Side-chain replacements in a minibinder against a BetI-type repressor domain

The target was the BetI-type transcriptional repressor C-terminal domain-containing protein from Mycobacteroides chelonae.

Target sequence: MNGNYWVSLVDQDRDSVLLFFEFCLNAARGTIARTEVAQELDMTRKSIATLLLRAGARLNQPLHAPPDELASVILALCSGYDLQQLVEPQSISPDVFISTLARFVERI

Starting binder: MADDDDDEEDGERAVDRGLDAIDRAAESADEEDDEVTEKAVFIIAFAIIYAFVHYRRRGFLRRFEPLIRAFLRSTGLGSRFSFRFR

Backbone model:
């Protein structure tokens, strides 16, 4: 066991992830709460960009792409991974997902 | 009034804790092999990012509880979820 807190998040967070996705899809179809969802996604992307920028600086590995663009892609991949896990929980382990992301960003 | 501000500050504290964890991992892993050490630190960083995404979603649902409840009532989906807002 990797001992990391997030390994169990998918199992404990299933209803939260499902509810969030349902709400987002409904917002996308209409005007109700679209601004609120968009603002939430924007704030999440900005926080990820800050984490990436600071992690790169701490490791003497400057980012080779704009942090906002990387954060947008990473958030999209996290969301797509969660969707797959909701439908097929044993398709890709969180450890494989995370390590693959780490190798991808390391080579860029 | 203060509820929205508390959620925003909690998000910033979570980012700061994540950065501190990355720093500790980088320092402690510097003892053996620089390449393995850097790989481990990136894995930890992305694990923190992934956990943060989940944290943000839960915070959104909690902050907008009345809107989420109204959505569940209007769609009839409320019986399909066992989510607790607390």
């Amino acid at each position: 066991m990797n001992g990391n807190y997030w390994v169990s998040l998918v199992d404990q967070d299933r209803d939260s992830v499902l509810l969030f996705f349902e709400f987002c899809l409904n917002a996308a179809r209409g005007t109700i709460a679209r601004t609120e969802v968009a603002q939430e996604l924007d704030m999440t992307r900005k926080s990820i960009a800050t984490l990436l920028l600071r992690a790169g600086a701490r490791l003497n590995q400057p980012l080779h792409a704009p942090p906002d663009e990387l954060a947008s892609v990473i958030l999209a991949l996290c969301s797509g991974y969660d969707l797959q896990q909701l439908v097929e929980p044993q398709s890709i382990s969180p450890d494989v997902f995370i390590s693959t992301l780490a190798r991808f960003v390391e080579r860029i | 009034m203060a509820d929205d501000d508390d959620d925003e500050e909690d998000g910033e504290r979570a980012v700061d804790r994540g950065l501190d964890a990355i720093d500790r991992a980088a320092e402690s892993a510097d003892e053996e092999d620089d390449e393995v050490t850097e790989k481990a630190v990136f894995i930890i960083a992305f694990a923190i990012i992934y956990a943060f995404v989940h944290y943000r979603r839960r915070g959104f649902l909690r902050r907008f509880e009345p809107l989420i409840r109204a959505f569940l009532r209007s769609t009839g989906l409320g019986s399909r979820f066992s989510f607790r807002f607390r």

All structures described here, and all gains, losses and neutral effects, were computed rather than measured.

1. The first design combined E8F, I22F and I49V. Binder I49 lay against target I48, L51 and L52, while E8 and I22 only grazed the target. The replacements were predicted to be tolerated, and the starting binder remained the parent sequence. Neither phenylalanine found a steady partner, and the shorter valine lost target L52 at no evident cost.

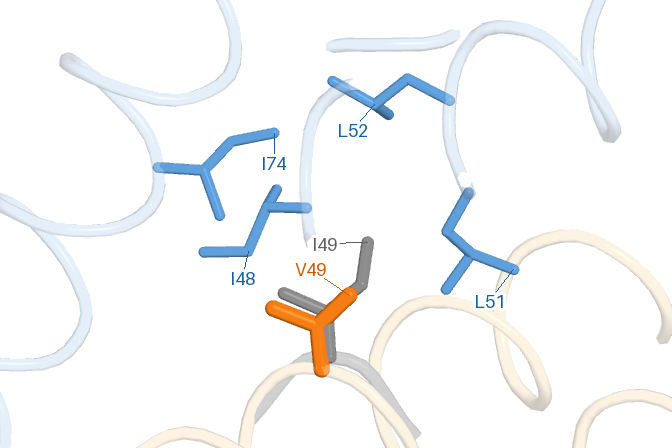
I49V beside target I48, L51 and L52, with the old side chain gray, the new one orange and target residues blue. Throughout, dashed lines are the polar contacts of just the one model drawn; some don't hold up in repeat predictions, and the text doesn't count them.

2. D16S changed a residue without steady contacts, and I49K changed the same isoleucine as before. The pair was expected to reduce affinity. The binder shifted, placing K49 among target W6, Y81 and F97, with a salt bridge to target D82. The original aliphatic patch probably could not accommodate a charge.

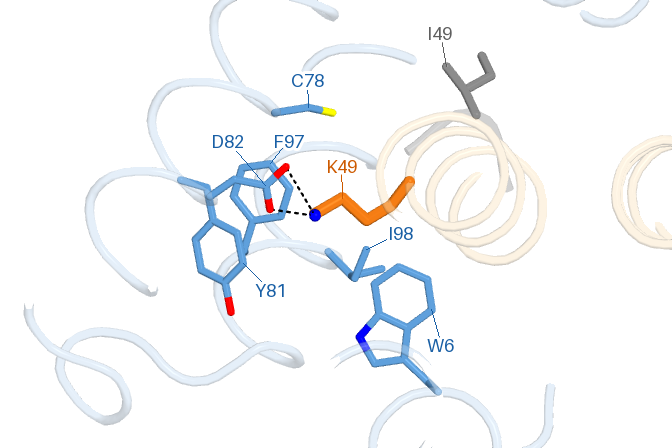
I49K, with the old binder laid onto the new pose, near target W6, Y81, D82 and F97.

3. F46L, R58H and L61T came next. F46 had touched target L52, I74, L101, A102 and V105, binder R58 had paired with target D13, and L61 had met target S16 and L19. This design ranked lower. Leucine kept only target L101 and A102, while histidine and threonine merely brushed target S16. Losing the salt bridge or the L61 packing may have mattered.

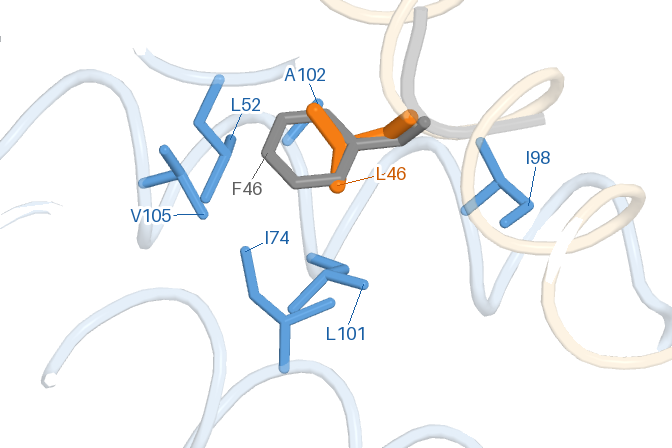
F46L among target L52, I74, L101, A102 and V105.

4. I22S altered a marginal contact with target A55, and F60E replaced a ring lying against target F20, F23, E36, V37 and E40. By the model, the design was far less likely to bind. It could not be placed reliably, so its contacts were unknown. Glutamate plausibly suited neither the hydrophobic residues nor the acids around position 60.

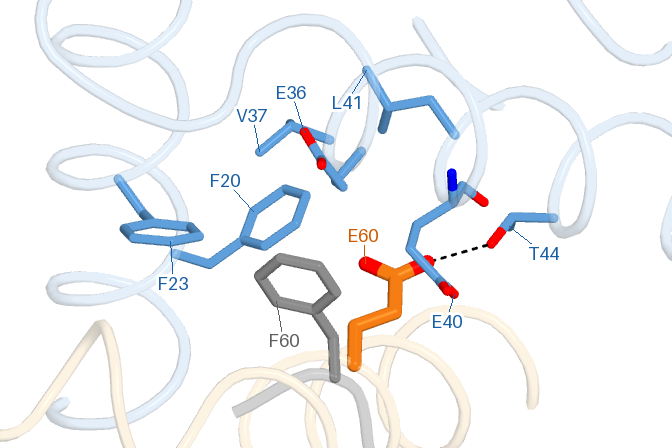
F60E with target F20, F23, E36, V37 and E40.

5. L19V, I22L and D23Y all lay in the first helix. Binder L19 had touched target L51 and R54, I22 had skimmed target A55, and D23 had formed a salt bridge with target R58. The design ranked level with the parent sequence and was not kept. Valine retained its partners, leucine settled against target A55, and tyrosine rested on target R58. A new salt bridge from binder D16 to target R54 may have offset the lost one.

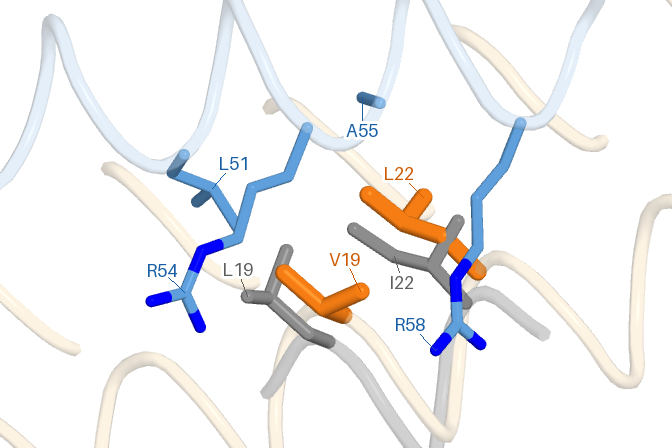
L19V and I22L facing target L51, R54, A55 and R58.

6. This design carried A47S, Y50Q, R57Y and R58P. A47 had touched target W6, and Y50 had sat among target C78, Y81, F97 and I98, hydrogen bonding to target D82. The two arginines had paired with target D82 and D13. A weaker binder was expected. Glutamine kept only target F97 and I98, and both salt bridges disappeared, although Y57 hydrogen bonded to target D82. Proline may also have strained the helix.

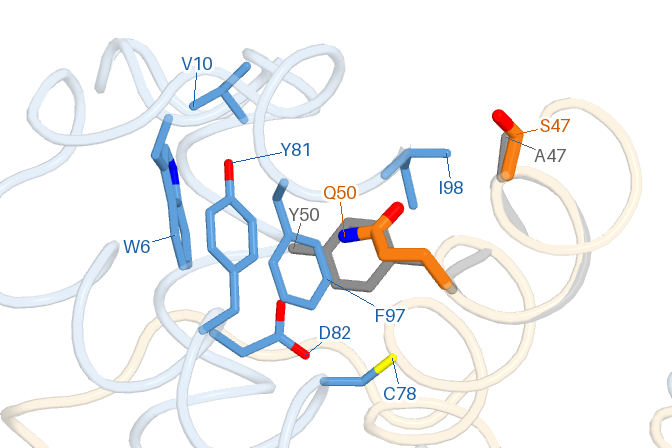
Y50Q and A47S near target W6, Y81, D82, F97 and I98.

7. D34G, Y50H, I68V and F81Y were made together. D34 had no steady partner, Y50 occupied the pocket by target D82, I68 touched target L19 and F23, and F81 touched target L18 and L19. The set was predicted to be damaging. Valine kept its contacts, and binder Y81 traded target L19 for D15. H50 still bonded to target D82 but missed target F97 and I98, and binder H54 lost its own bond to that aspartate. The smaller ring probably filled the pocket less well.

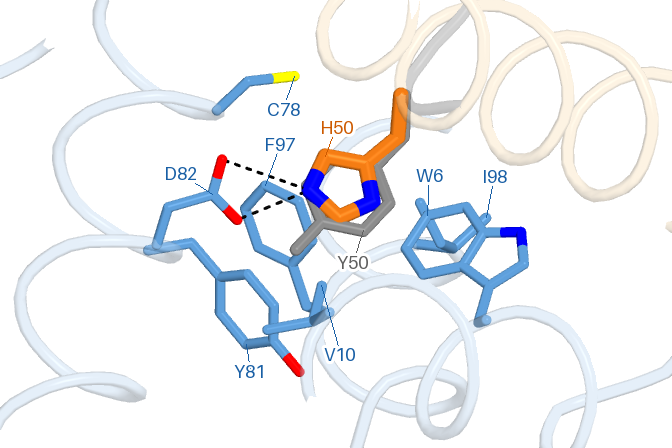
Y50H among target W6, C78, Y81, D82, F97 and I98.

8. The replacements were D7Y, E27D, I48V and F64Q. Binder D7 and E27 had no steady contacts, binder I48 grazed target W6, and F64 leaned on target E36. The design ranked higher and became the parent sequence. D27 formed a salt bridge with target R58, Q64 stayed against target E36, and Y7 and V48 had no steady partners. The added charge pair and new packing by binder L19 and I22 may have secured the first helix.

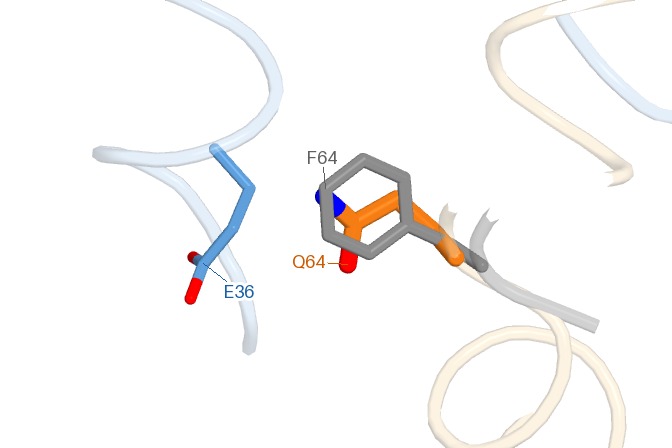
F64Q beside target E36.

9. A47I enlarged a residue touching target W6, and I68V shortened one touching target L19 and F23. Together they were expected to reduce affinity. Valine kept both partners, and isoleucine reached target I98, which binder Y50 lost. Bulk at position 47 may have crowded the tyrosine, although I68V, also present in design 7, could have contributed.

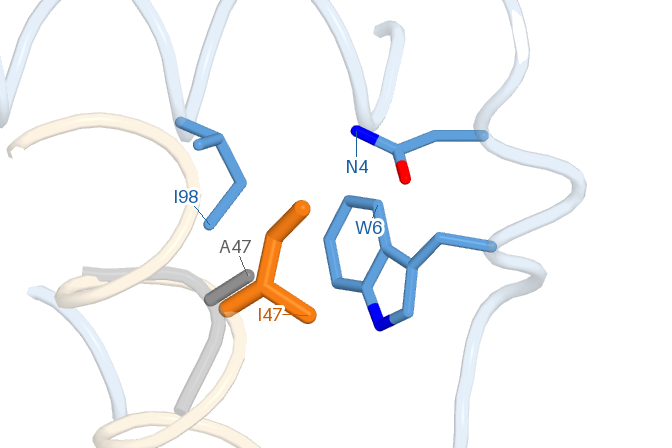
A47I near target N4, W6 and I98.

10. V41I was paired with R57H. V41 had touched target L59, while R57 had lain against target F20 and F21 and formed a salt bridge with target D82. The model judged this design less likely to bind. Isoleucine preserved its contact, but histidine kept only target F20, probably lacking the reach and charge to engage the aspartate.

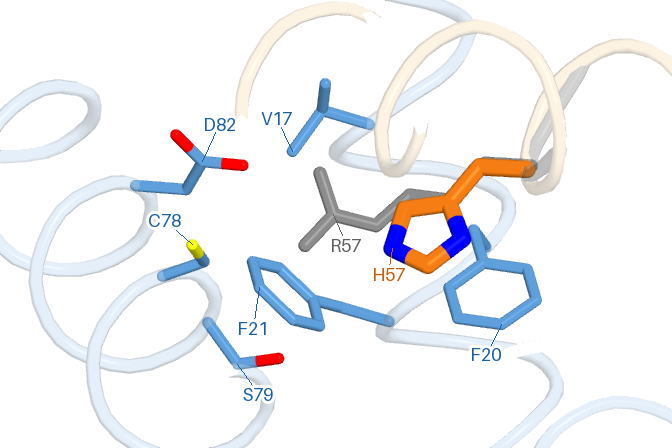
R57H with target F20, F21 and D82.

11. E38R, R56K and R84Y followed. E38 had touched target L59, R56 had met target T44 and paired with target E40, and R84 had no steady partner. The combination was predicted to be advantageous and was carried forward. R38 kept its contact, K56 kept the salt bridge, and Y84 reached target L19. Extra packing by the binder's tail perhaps outweighed the lost hydrogen bonds between binder S82 and target D15.

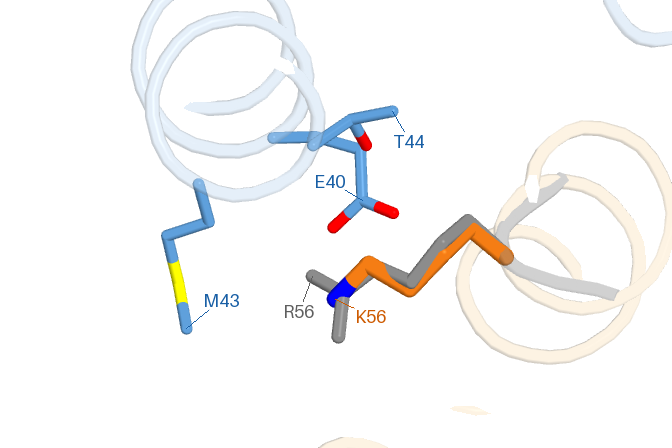
R56K beside target E40, M43 and T44.

12. F60Q replaced the ring lodged among target F20, F23, E36, V37 and E40, and L77W changed a residue that skimmed target E22. The design ranked far lower. Tryptophan found no steady contact. Glutamine hydrogen bonded to target T44 and the backbone of target E40, but lost target F23, E36 and V37. As in design 4, a polar side chain seemed a poor substitute for this ring.

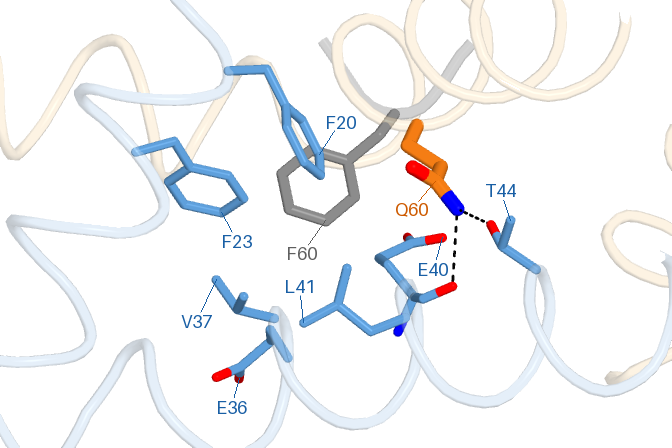
F60Q among target F20, F23, V37, E40 and T44.

13. This design combined A26Q, V53Y, H54N and F83L. A26 had touched target R58, V53 target L75, and F83 target D15 and L19, while H54 had hydrogen bonded to target D13 and D82. A much weaker binder was expected. The binder moved, taking Q26 to target L59 and L83 to target Y5 and L9. Y53 bonded to target S79 and D82, and N54 made neither of the histidine's bonds. The tyrosine may have been too large for the original arrangement.

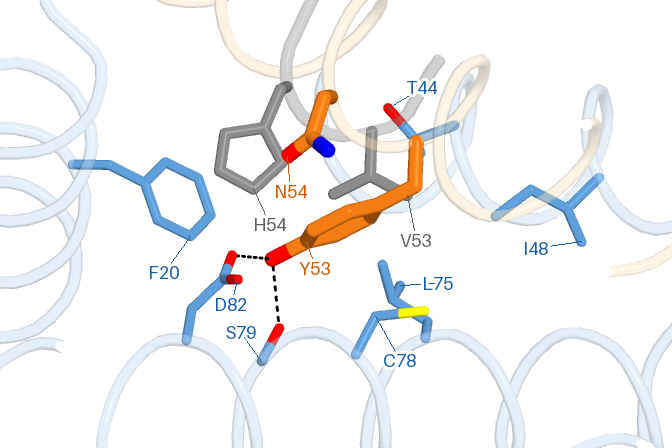
V53Y and H54N near target L75, C78, S79 and D82.

14. T37H changed a residue with no steady contacts, and F46A removed the ring touching target L52, I74, L101, A102 and V105. The pair was expected to enhance affinity and entered the parent sequence. H37 had no steady partner, and alanine kept only target L101 and A102. Elsewhere, binder D23 and R38 gained hydrogen bonds to target R58 and Q61, and K39 paired with target E106. Alanine may have let the helices settle differently. Leucine had the same partners in design 3, so local contacts alone did not explain the gain.

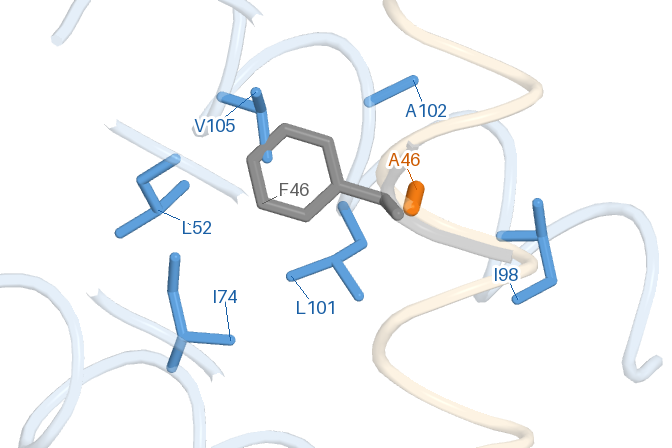
F46A among target L52, I74, L101, A102 and V105.

15. G11T, F42L and L72V came together. G11 had no steady contact, F42 spanned target L59, Q61, A102, V105 and E106, and L72 brushed target L19. They were predicted to be tolerated, leaving the parent sequence unchanged. Leucine lost target Q61 and A102, and valine remained marginal. New contacts from T11 and Y7 to target M43 may have balanced lost salt bridges to target R58 and E106.

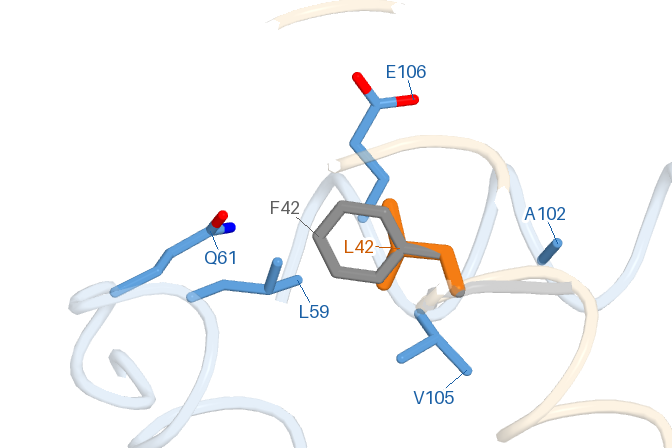
F42L with target L59, Q61, A102, V105 and E106.

16. A45L enlarged a residue that grazed target A55, and Y50H replaced the tyrosine surrounded by target V10, C78, Y81, D82, F97 and I98. The design ranked lower. Leucine gained target L51, A55 and V105, but several first-helix contacts were lost. Histidine kept the hydrogen bond while losing packing against target V10 and D82. Either crowding by leucine or a less well filled pocket could have been responsible.

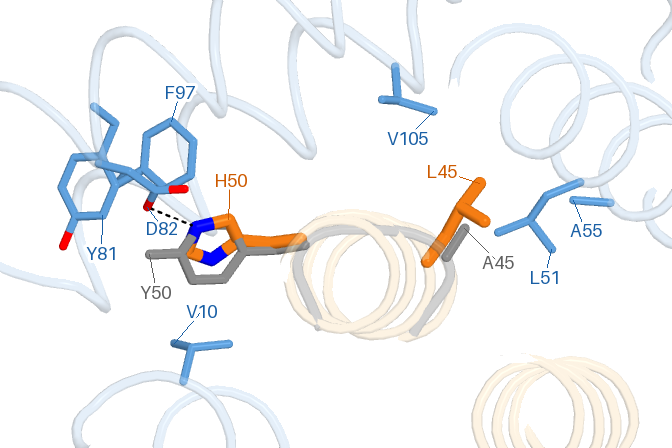
Y50H and A45L near target V10, L51, A55, Y81, D82 and V105.

Design 14 was the best overall and ranked far higher than the start, with a confidently predicted interface. It carried D7Y, E27D, T37H, E38R, F46A, I48V, R56K, F64Q and R84Y.

Final binder: MADDDDYEEDGERAVDRGLDAIDRAADSADEEDDEVHRKAVFIIAAAVIYAFVHYKRRGFLRRQEPLIRAFLRSTGLGSRFSFYFR

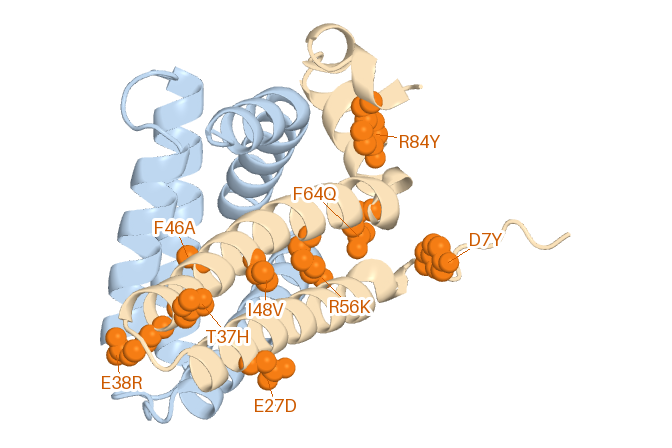
The final complex, with the target pale blue, the binder pale orange and side chains that differ from the start as orange spheres.

The predictions favored an interface carried by the binder's second helix. Its core had phenylalanine at 60 against target F20, F23 and V37, tyrosine at 50 in the pocket by target D82, and H54, R57 and R58 engaging target D13 and D82. Around these, they favored an aliphatic residue at 49, small side chains at 46, 47 and 53, first-helix acids facing target R54 and R58, and an aromatic tail over target L19.

Because replacements always came in groups, these preferences remained inferences. The predictions argued against polar residues at 60, lysine at 49, histidine or glutamine at 50, added bulk at 47 or 53, and loss of the arginines at 57 and 58.